The target is a Cdc6 C-terminal domain-containing protein from Halobacteria, possibly just one domain of it, and the binder is a 124-residue nanobody.

Target sequence: MQDELESLPTQSQLTLFSLLQLEAEGKTPCKRSDIYERYQLVANLIDTDIVSNRTIHDRISQLRLKGFIKHDERNDGIHGGSYYLYSLDIRQEIVENALQQSNARVSDLFEA

Starting nanobody: QVQLQESGGGLVQAGGSLRLSCATSTHDLSSYAMAWFRQAPGKEREFVAVLLAGYRVADYANSVKNRFTISRDNAKNTVYLQMNSLKPEDTAVYYCAAKTNNRNPDGPETYDNWGQGTQVTVSS

Structure prediction before any mutation:
């Protein structure tokens, strides 16, 4: 589990970190748009490429299939349509430890 | 109990910049969630920005995103709020706040320690 997290592509790790930070704040379950907004702050901090919203959507889907993220479907009636809310599907501490031990860019998102 | 003291407030014209400082009494600043709040006359204290304990990525109120930057200098035990592109709506007393957990960081009621505030006035 931790080894699988550490081997994720950097952009997938940044996506997961964004959800991790929202979870630490008590702001999950949250919308995909909330994750993308945080991702932009994260990517800017470490001066990396900012990938598209669609790419982040694909990363979230891959993370969900791997069992790191879960979603709950919500429906706001006819006018609201359906959408998903996301949260971690593994313990926060496991994600923190794995990302702190990943590549230098991702570990740099944590205080020493 | 950490002691907090804000400084750097003042009068500035719209479009200008200010940097607020929050000197802290701790030597372990990164173990605190550190936040800025502000209060305009007749309004409730509102969230501005936070750095979570253990994390280097900040979160911001929508009204200040891309204009304000919170940072911390662990060597100086000081938190900063860089305020750019200031608007008259930013006029308020700005407060530094601290707590030892990361839950609900935008809720002023969740913070244990507060500074006395520094006035920021933005003229048109």
């Amino acid at each position: 589990m931790q080894d699988e997290l550490e081997s994720l592509p950097t952009q997938s790790q940044l996506t997961l970190f964004s959800l991790l930070q929202l979870e630490a704040e008590g702001k999950t379950p949250c919308k995909r748009s909330d994750i993308y907004e945080r991702y932009q702050l994260v990517a800017n901090l470490i001066d990396t490429d900012i990938v598209s919203n669609r790419t982040i959507h694909d990363r979230i889907s891959q993370l969900r299939l791997k069992g790191f993220i879960k979603h709950d479907e919500r429906n706001d009636g006819i006018h609201g349509g359906s959408y998903y809310l996301y949260s971690l599907d593994i313990r926060q501490e496991i994600v923190e430890n794995a990302l702190q031990q990943s590549n230098a860019r991702v570990s740099d998102l944590f205080e020493a | 109990q950490v002691q907090l003291q804000e400084s750097g407030g003042g009068l500035v014209q719209a479009g200008g910049s200010l940097r607020l400082s929050c000197a802290t009494s701790t030597h372990d600043l990164s173990s605190y969630a550190m936040a800025w709040f502000r209060q305009a006359p007749g309004k409730e204290r509102e969230f501005v920005a936070v750095l979570l304990a253990g994390y280097r990525v900040a979160d911001y109120a929508n009204s200040v995103k891309n204009r304000f930057t919170i940072s911390r200098d662990n060597a100086k035990n000081t938190v900063y709020l860089q305020m750019n592109s200031l608007k008259p709506e930013d006029t308020a007393v700005y407060y530094c706040a601290a707590k030892t957990n990361n839950r609900n960081p935008d809720g002023p009621e969740t913070y244990d320690n507060w500074g006395q505030g520094t006035q920021v006035t933005v003229s048109s």

Residues are numbered sequentially along each chain, without an antibody numbering scheme. All structures here are computer models, and every effect on binding is predicted from them, not measured.

The starting nanobody meets the target mostly through CDR2. Its Tyr55 and Val57 lie against target helices, around Phe17, Gln21 and Leu41, while its Gly54 and Arg56 make backbone hydrogen bonds to the target's C-terminal stretch. CDR3 touches the target's Glu25, and the framework's Arg72 and Asn74 reach its Glu111.

Each design makes substitutions in the incumbent, the best nanobody so far, and is compared with it.

## Design 1: R56N and D59Y

Problem: In CDR2, Arg56 forms a salt bridge with the target's Asp108 and lies along Leu109, Phe110 and Glu111. Asp59 pairs with the target's Lys27 and Arg38 but sits near the like-charged Glu25. What do R56N and D59Y do?

Solution: The pair is predicted to impair binding severely, and no reliable complex emerges. Removing both charges probably costs more in salt bridges than it saves in repulsion.

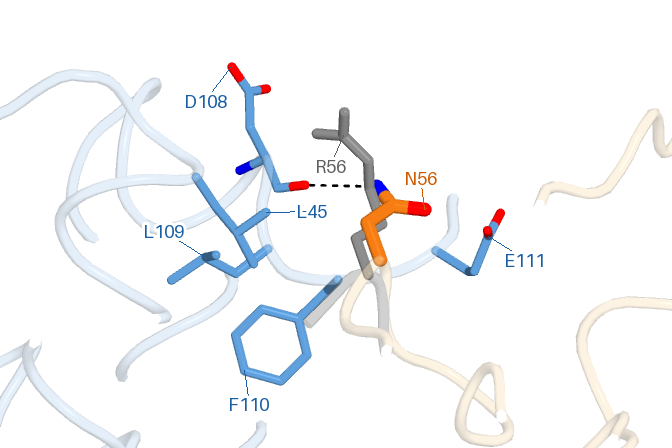
R56N beside the target's Asp108 to Glu111, with the old side chain gray, the new one orange and target residues blue. In every panel, a dashed line is a polar contact in that particular model; the text counts only contacts that most of the models share.

## Design 2: Y55V and D106Q

Problem: Tyr55 contacts the target's Phe17, Leu20, Gln21, Ala24 and Phe110 and hydrogen-bonds to Glu96. CDR3's Asp106 grazes the target's Lys27. How do Y55V and D106Q fare?

Solution: They are expected to reduce affinity. Val55 loses Leu20, Ala24 and Glu96, and neighboring Val57 loses the target's Gln21, while Gln106 remains peripheral. Valine's short reach and missing hydroxyl are the likelier cause.

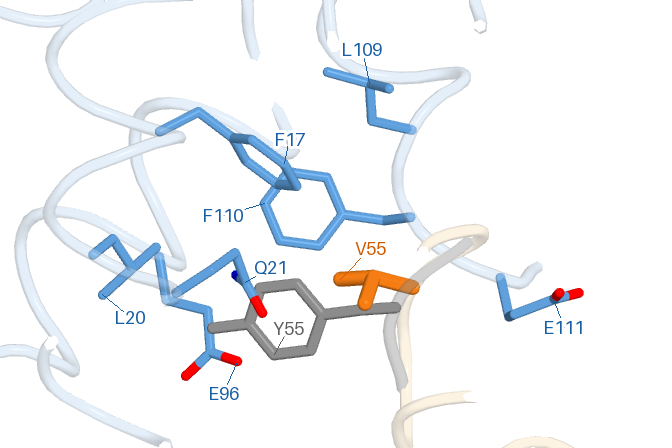
Y55V among the target's Phe17, Leu20, Gln21, Glu96 and Phe110.

## Design 3: S31A and G107S

Problem: Neither Ser31 in CDR1 nor Gly107 in CDR3 touches the target consistently. Do S31A and G107S matter?

Solution: Predicted affinity is essentially unchanged, so the incumbent stays. Neither new side chain finds a steady partner, which probably explains the indifference.

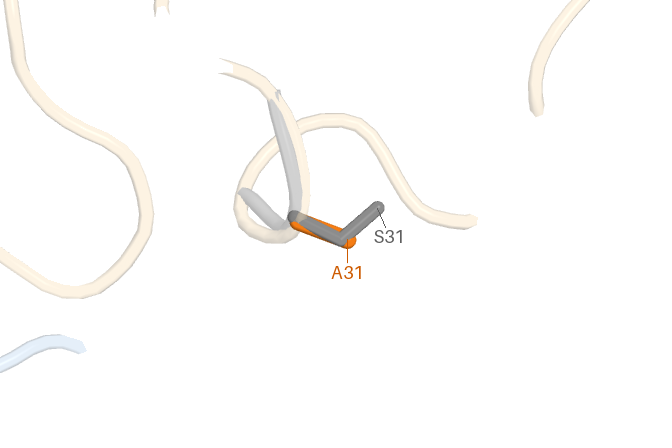
S31A, with no target residue close enough to draw.

## Design 4: V57W and N102Y

Problem: Val57 nestles among the target's Phe17, Gln21, Leu41, Val42 and Leu45. CDR3's Asn102 only brushes the target's Ala24 and Glu25. What comes of V57W and N102Y?

Solution: This design is predicted to bind far more weakly, and its placement is uncertain. A largely hydrophobic site that fits valine may have no room for tryptophan, though Tyr102 could contribute.

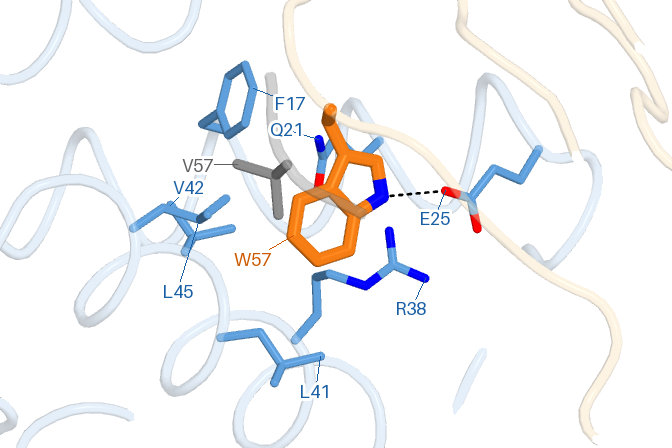
V57W near the target's Phe17, Leu41, Val42 and Leu45.

## Design 5: R56Q and V57L

Problem: Arg56 holds the target's C-terminal stretch, and Val57 sits against its helices. What happens with the milder chemistry of R56Q and V57L?

Solution: A large reduction in affinity is expected, with no dependable binding geometry. Glutamine lacks arginine's charge, and leucine is longer than valine and branches farther out. Either could unsettle the loop.

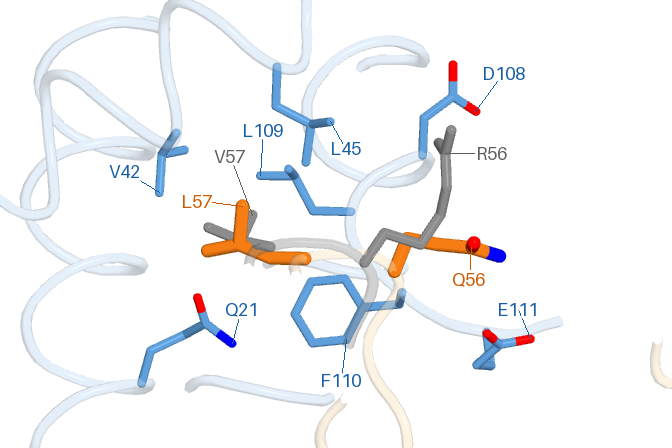
R56Q and V57L with the target's Val42, Leu45, Asp108 and Leu109.

## Design 6: L52Q and Y55S

Problem: CDR2's Leu52 rests on the target's Gln21 and Glu25, and Tyr55 spans Phe17, Leu20 and Phe110. Can the polar substitutions L52Q and Y55S serve here?

Solution: Binding is predicted to be badly impaired, and the nanobody finds no convincing position. Serine keeps a hydroxyl but presumably cannot replace the ring's packing, and glutamine removes more nonpolar surface.

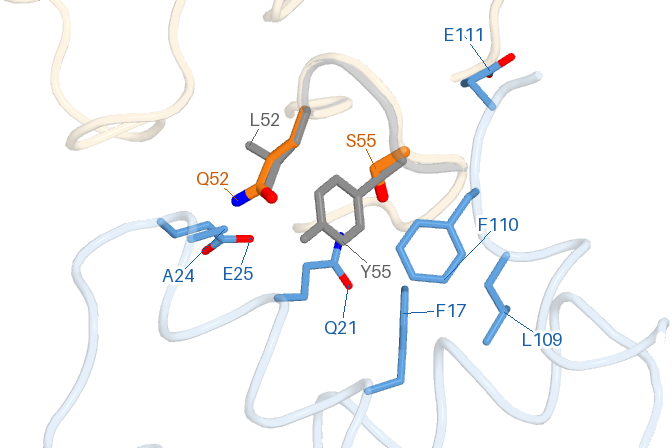
L52Q and Y55S laid onto the incumbent's pose, near the target's Phe17, Gln21, Glu25 and Phe110.

## Design 7: G54F and N102R

Problem: Gly54 makes a backbone hydrogen bond with the target's Glu111, while Asn102 skims Ala24 and Glu25. What do the larger side chains of G54F and N102R bring?

Solution: The design is predicted to bind more tightly and becomes the incumbent. Phe54 keeps the backbone bond and contacts the target's Gln100, Phe110 and Glu111. Arg102 lies against Ala24 and forms a salt bridge with Glu96, which the nanobody's Tyr55 now also leans on. A positive charge plausibly suits this acidic patch, but either substitution could be responsible.

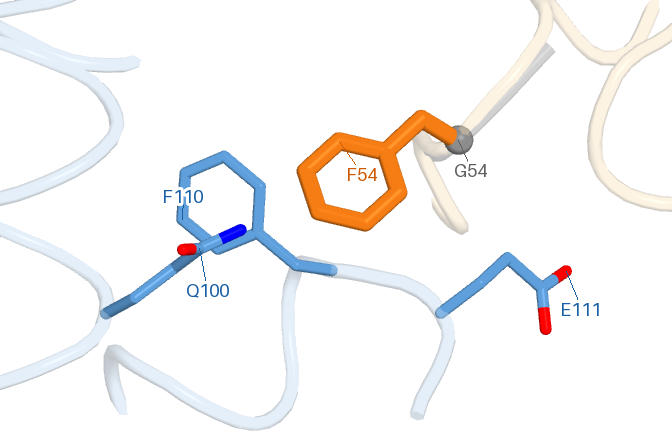
G54F beside the target's Gln100, Phe110 and Glu111.

## Design 8: N104Y and P105L

Problem: In CDR3, Asn104 makes a backbone hydrogen bond with the target's Glu25, and Pro105 rests against the same residue. What is the effect of N104Y and P105L?

Solution: They are expected to reduce affinity sharply. Tyr104 contacts the target's Gly26 but loses the backbone bond, and Leu105 hardly reaches Glu25. The nanobody's Val57 also loses the target's Leu41. The original pair may hold the loop in a shape that meets Glu25.

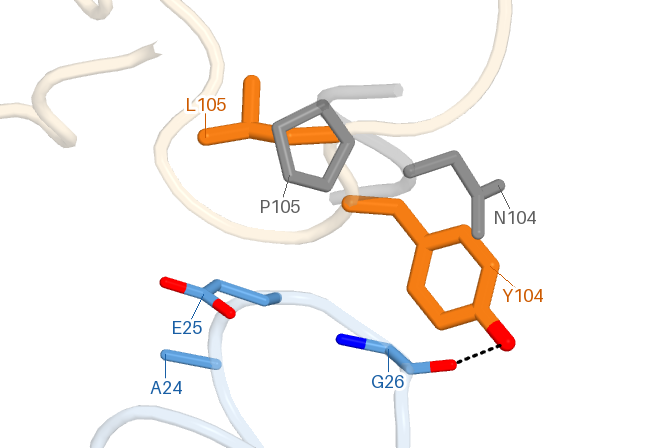
N104Y and P105L by the target's Ala24, Glu25 and Gly26, with the old binder laid onto the new pose.

## Design 9: Y55W and R102D

Problem: Tyr55 hydrogen-bonds to the target's Glu96, and Arg102 forms a salt bridge with it. How does the interface respond to Y55W and R102D?

Solution: Much weaker binding is predicted, without a trustworthy structure. Aspartate would bring a negative charge toward Glu96, and tryptophan is bulkier than tyrosine and lacks its hydroxyl, so both links are probably lost.

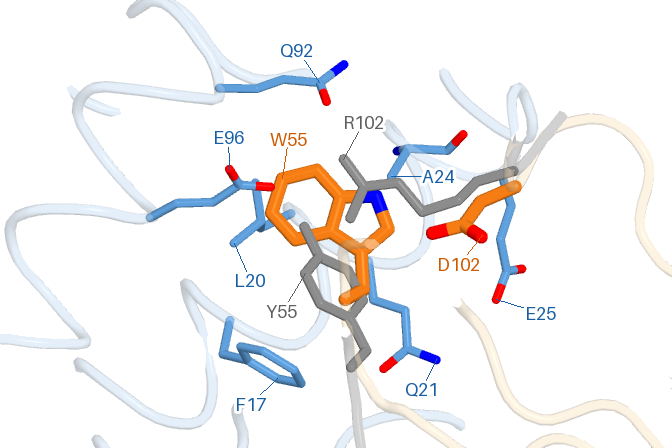
Y55W and R102D laid onto the incumbent's pose, near the target's Phe17, Ala24 and Glu96.

## Design 10: L52H and R56W

Problem: Leu52 touches the target's Gln21 and Glu25. Arg56 engages Asp108 through both a salt bridge and a hydrogen bond to that residue's backbone. Do the rings of L52H and R56W suit these sites?

Solution: The pair is predicted to impair binding greatly, leaving the docking unresolved. Tryptophan probably cannot reproduce arginine's flexible reach and polar tip, and histidine may fit poorly as well.

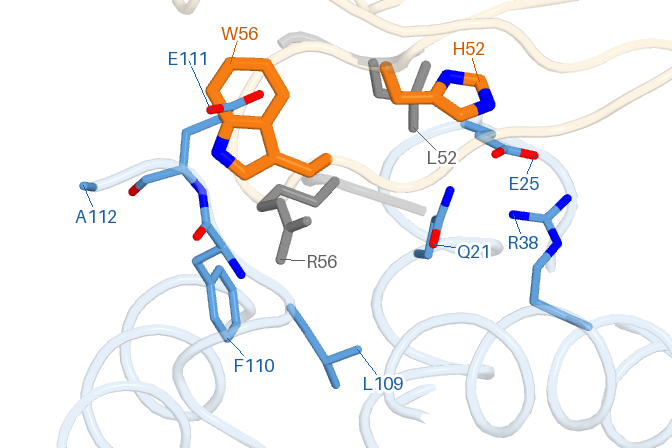
L52H and R56W laid onto the incumbent's pose, near the target's Gln21, Glu25 and Leu109 to Ala112.

## Design 11: A33S and R103K

Problem: CDR1's Ala33 has no steady target contact, and CDR3's Arg103 just skirts the target's Ala24, Glu25 and Gly26. What follows from A33S and R103K?

Solution: They are expected to enhance affinity, and both pass into the new incumbent. Ser33 still has no steady partner, and Lys103 makes the same glancing contacts, so the interface offers no explanation.

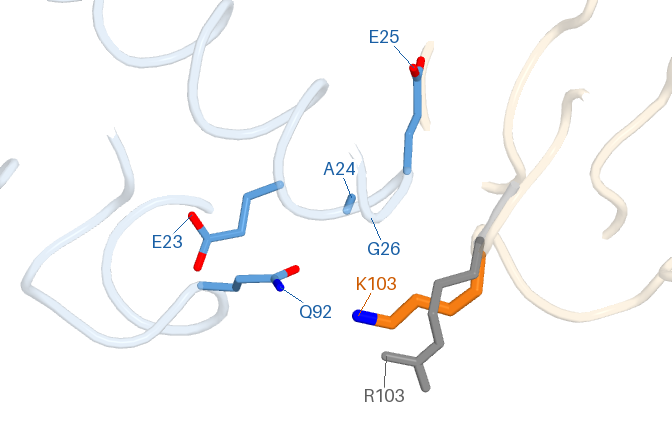
R103K near the target's Ala24, Glu25 and Gly26.

## Design 12: F54R and Y55H

Problem: Phe54 lies against the target's Gln100 and Phe110, while Tyr55 reaches from Phe17 to Glu96. Where do F54R and Y55H lead?

Solution: The result is predicted to bind far more weakly, with no well-defined complex. Histidine's smaller, more polar ring may not span the tyrosine site, although Arg54's share cannot be separated.

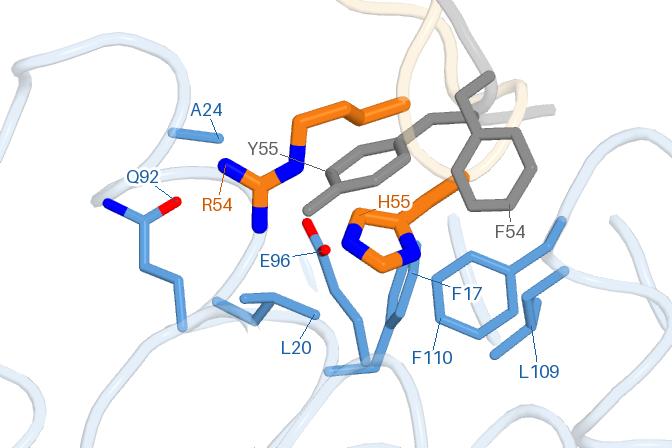
F54R and Y55H laid onto the incumbent's pose, near the target's Phe17, Leu20, Glu96 and Phe110.

## Design 13: F54L and A58G

Problem: Phe54 contacts the target's Gln100 and Phe110, and CDR2's Ala58 lightly touches Leu41. What about trimming both with F54L and A58G?

Solution: This is predicted to impair binding. Leu54 keeps only the backbone bond to the target's Glu111. The nanobody's Leu52, Val57 and Arg102 also lose contact with Gln21, Leu41 and Ala24, respectively. Such scattered losses could reflect a loop loosened by Gly58 as much as the missing ring.

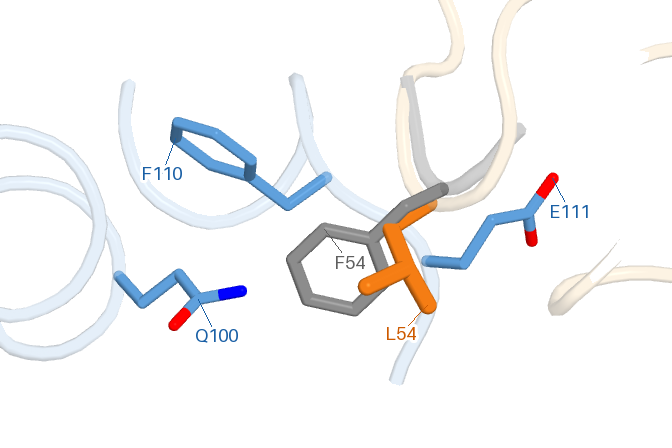
F54L beside the target's Gln100, Phe110 and Glu111.

## Design 14: L52I and F54G

Problem: Leu52 sits against the target's Gln21 and Glu25, and Phe54 against Gln100 and Phe110. What happens when L52I is paired with F54G, a return to the starting glycine?

Solution: The pair is predicted to improve binding, making this the incumbent. Ile52 keeps leucine's partners, and Gly54 keeps the backbone bond to the target's Glu111. Some packing is actually lost, including Tyr55 against the target's Ala24, so contacts do not explain the gain. The ring appears dispensable, which suggests, without proving, that Arg102 drove design 7.

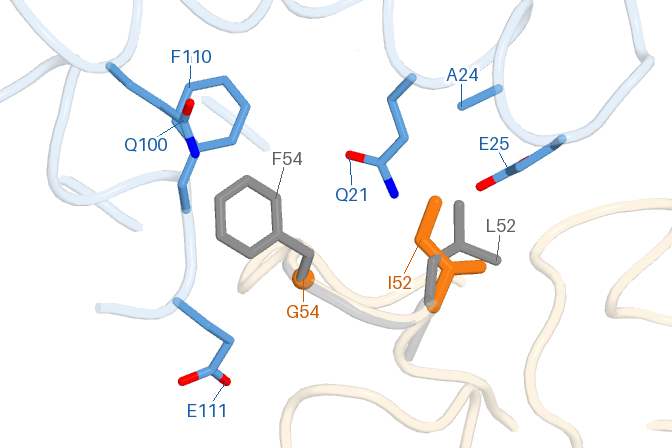
L52I and F54G with the target's Gln21, Glu25, Gln100, Phe110 and Glu111.

## Design 15: R56K and P105L

Problem: Arg56 now hydrogen-bonds to the backbones of the target's Asp108 and Leu109, and Pro105 touches Glu25. How do R56K and P105L perform?

Solution: A steep drop in affinity is expected, and the model cannot place the nanobody reliably. Lysine keeps the charge but lacks arginine's broad hydrogen-bonding tip. However, P105L also appeared in design 8, so lysine may not be the cause.

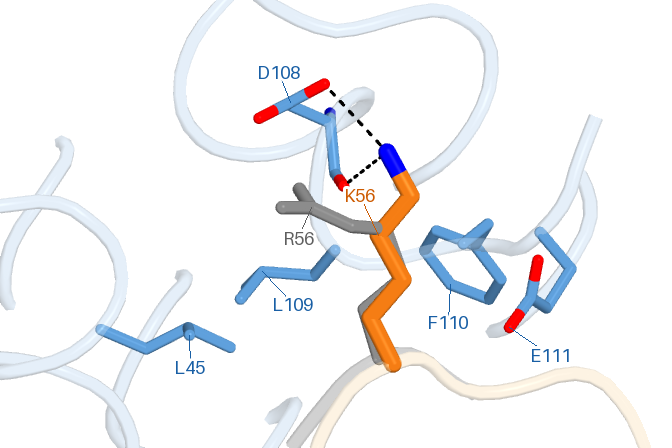
R56K alongside the target's Leu45 and Asp108 to Glu111.

## Design 16: V57M and R102Y

Problem: Val57 fits among the target's Phe17, Leu41, Val42 and Leu45, while Arg102 pairs with Glu96. What do V57M and R102Y change?

Solution: They are predicted to impair binding heavily, and no credible arrangement results. Tyrosine cannot form the salt bridge, and methionine, like tryptophan and leucine before it, may be too long for the valine site.

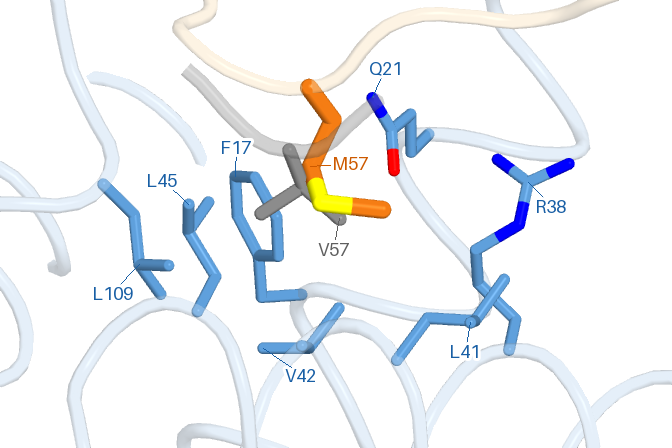
V57M among the target's Phe17, Leu41, Val42 and Leu45.

## Design 17: I52F and R102D

Problem: Ile52 contacts the target's Gln21 and Glu25, and Arg102 contacts Ala24 and Glu96. How does the combination of I52F and R102D compare?

Solution: It is predicted to bind much more weakly, with its orientation in doubt. As in design 9, the charge reversal probably invites repulsion from Glu96, and phenylalanine may also crowd Gln21.

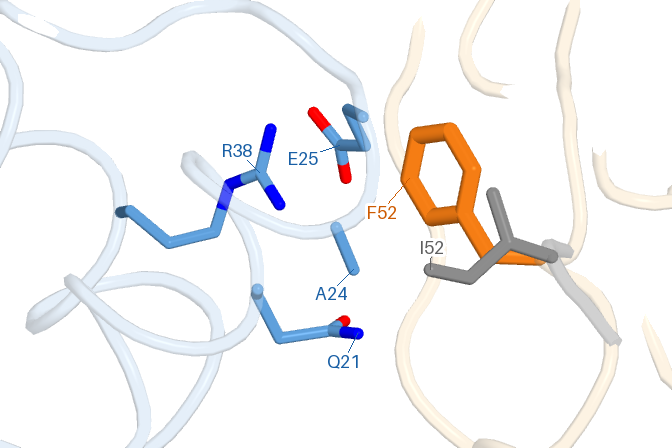
I52F near the target's Gln21, Ala24, Glu25 and Arg38.

## Design 18: Y55L and R56A

Problem: Tyr55 and Arg56 both touch the target's Phe110, and their side chains hydrogen-bond to Glu96 and the Asp108 backbone, respectively. Can the nonpolar Y55L and R56A take over?

Solution: Affinity is expected to fall greatly, and no firm binding mode appears. Neither side chain can make those hydrogen bonds, and both probably bury less surface.

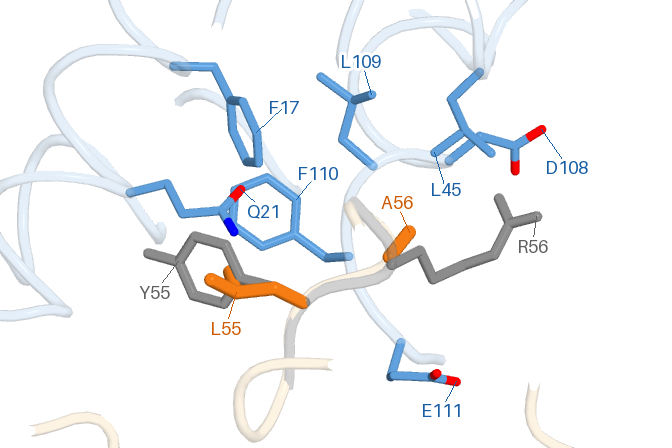
Y55L and R56A laid onto the incumbent's pose, near the target's Phe17, Gln21 and Asp108 to Glu111.

## Design 19: G54S and R56I

Problem: Gly54 and Arg56 make backbone hydrogen bonds to the target's Glu111 and Leu109, and Arg56 also reaches the Asp108 backbone. What do G54S and R56I do?

Solution: These substitutions are predicted to impair binding markedly, although the Glu111 and Leu109 bonds survive. Ile56 gains packing with the target's Leu45 and Asp108 but loses Phe110 and the hydrogen bond to Asp108. Hydrophobic contact seems a poor substitute for arginine's tip, though Ser54 may contribute.

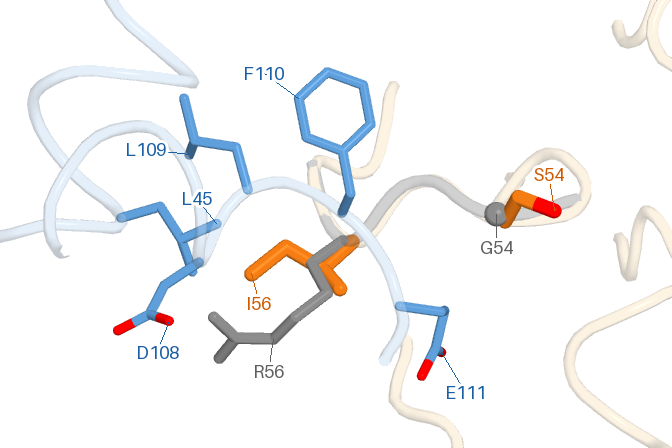
R56I beside the target's Leu45 and Asp108 to Glu111.

## The best design and what the target wants

Design 14 is the best overall and is predicted to bind far more tightly than the starting nanobody. It carries A33S, L52I, N102R and R103K, with position 54 back at glycine.

Final nanobody: QVQLQESGGGLVQAGGSLRLSCATSTHDLSSYSMAWFRQAPGKEREFVAVLIAGYRVADYANSVKNRFTISRDNAKNTVYLQMNSLKPEDTAVYYCAAKTNRKNPDGPETYDNWGQGTQVTVSS

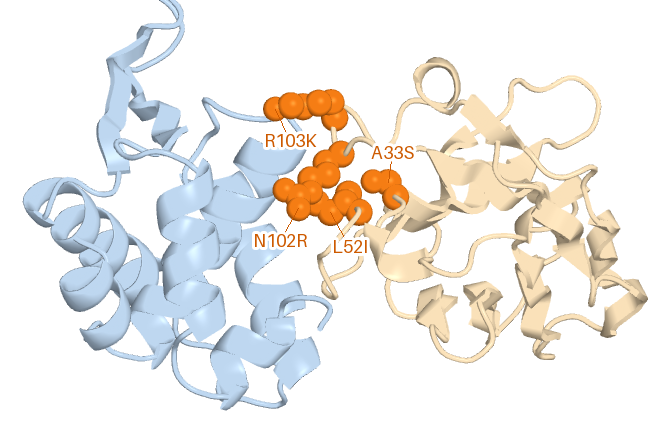
The final complex, with the target pale blue, the nanobody pale orange and side chains that differ from the start as orange spheres.

Because substitutions came in pairs, preferences at single positions are inferences. The predictions favor an intact CDR2 core: tyrosine at 55 to cover the target's Phe17, Leu20 and Phe110 and reach Glu96, arginine at 56 to run along Asp108 to Glu111, and compact valine at 57 against Leu41, Val42 and Leu45. Every design that altered one of these three is predicted to bind more weakly.

Around that core, the predictions favor a branched aliphatic residue at 52, while glycine suffices at 54, where the backbone makes the bond. The nanobody's Asp59 and Arg72 retain salt bridges with the target's Arg38 and Glu111. In CDR3, the models favor arginine at 102 to pair with the target's Glu96, and Asn104 and Pro105 to meet its Glu25.

The predictions argue against larger side chains at 57, rings at 52, a negative charge at 102, leucine at 105, and any replacement tried for Tyr55 or Arg56.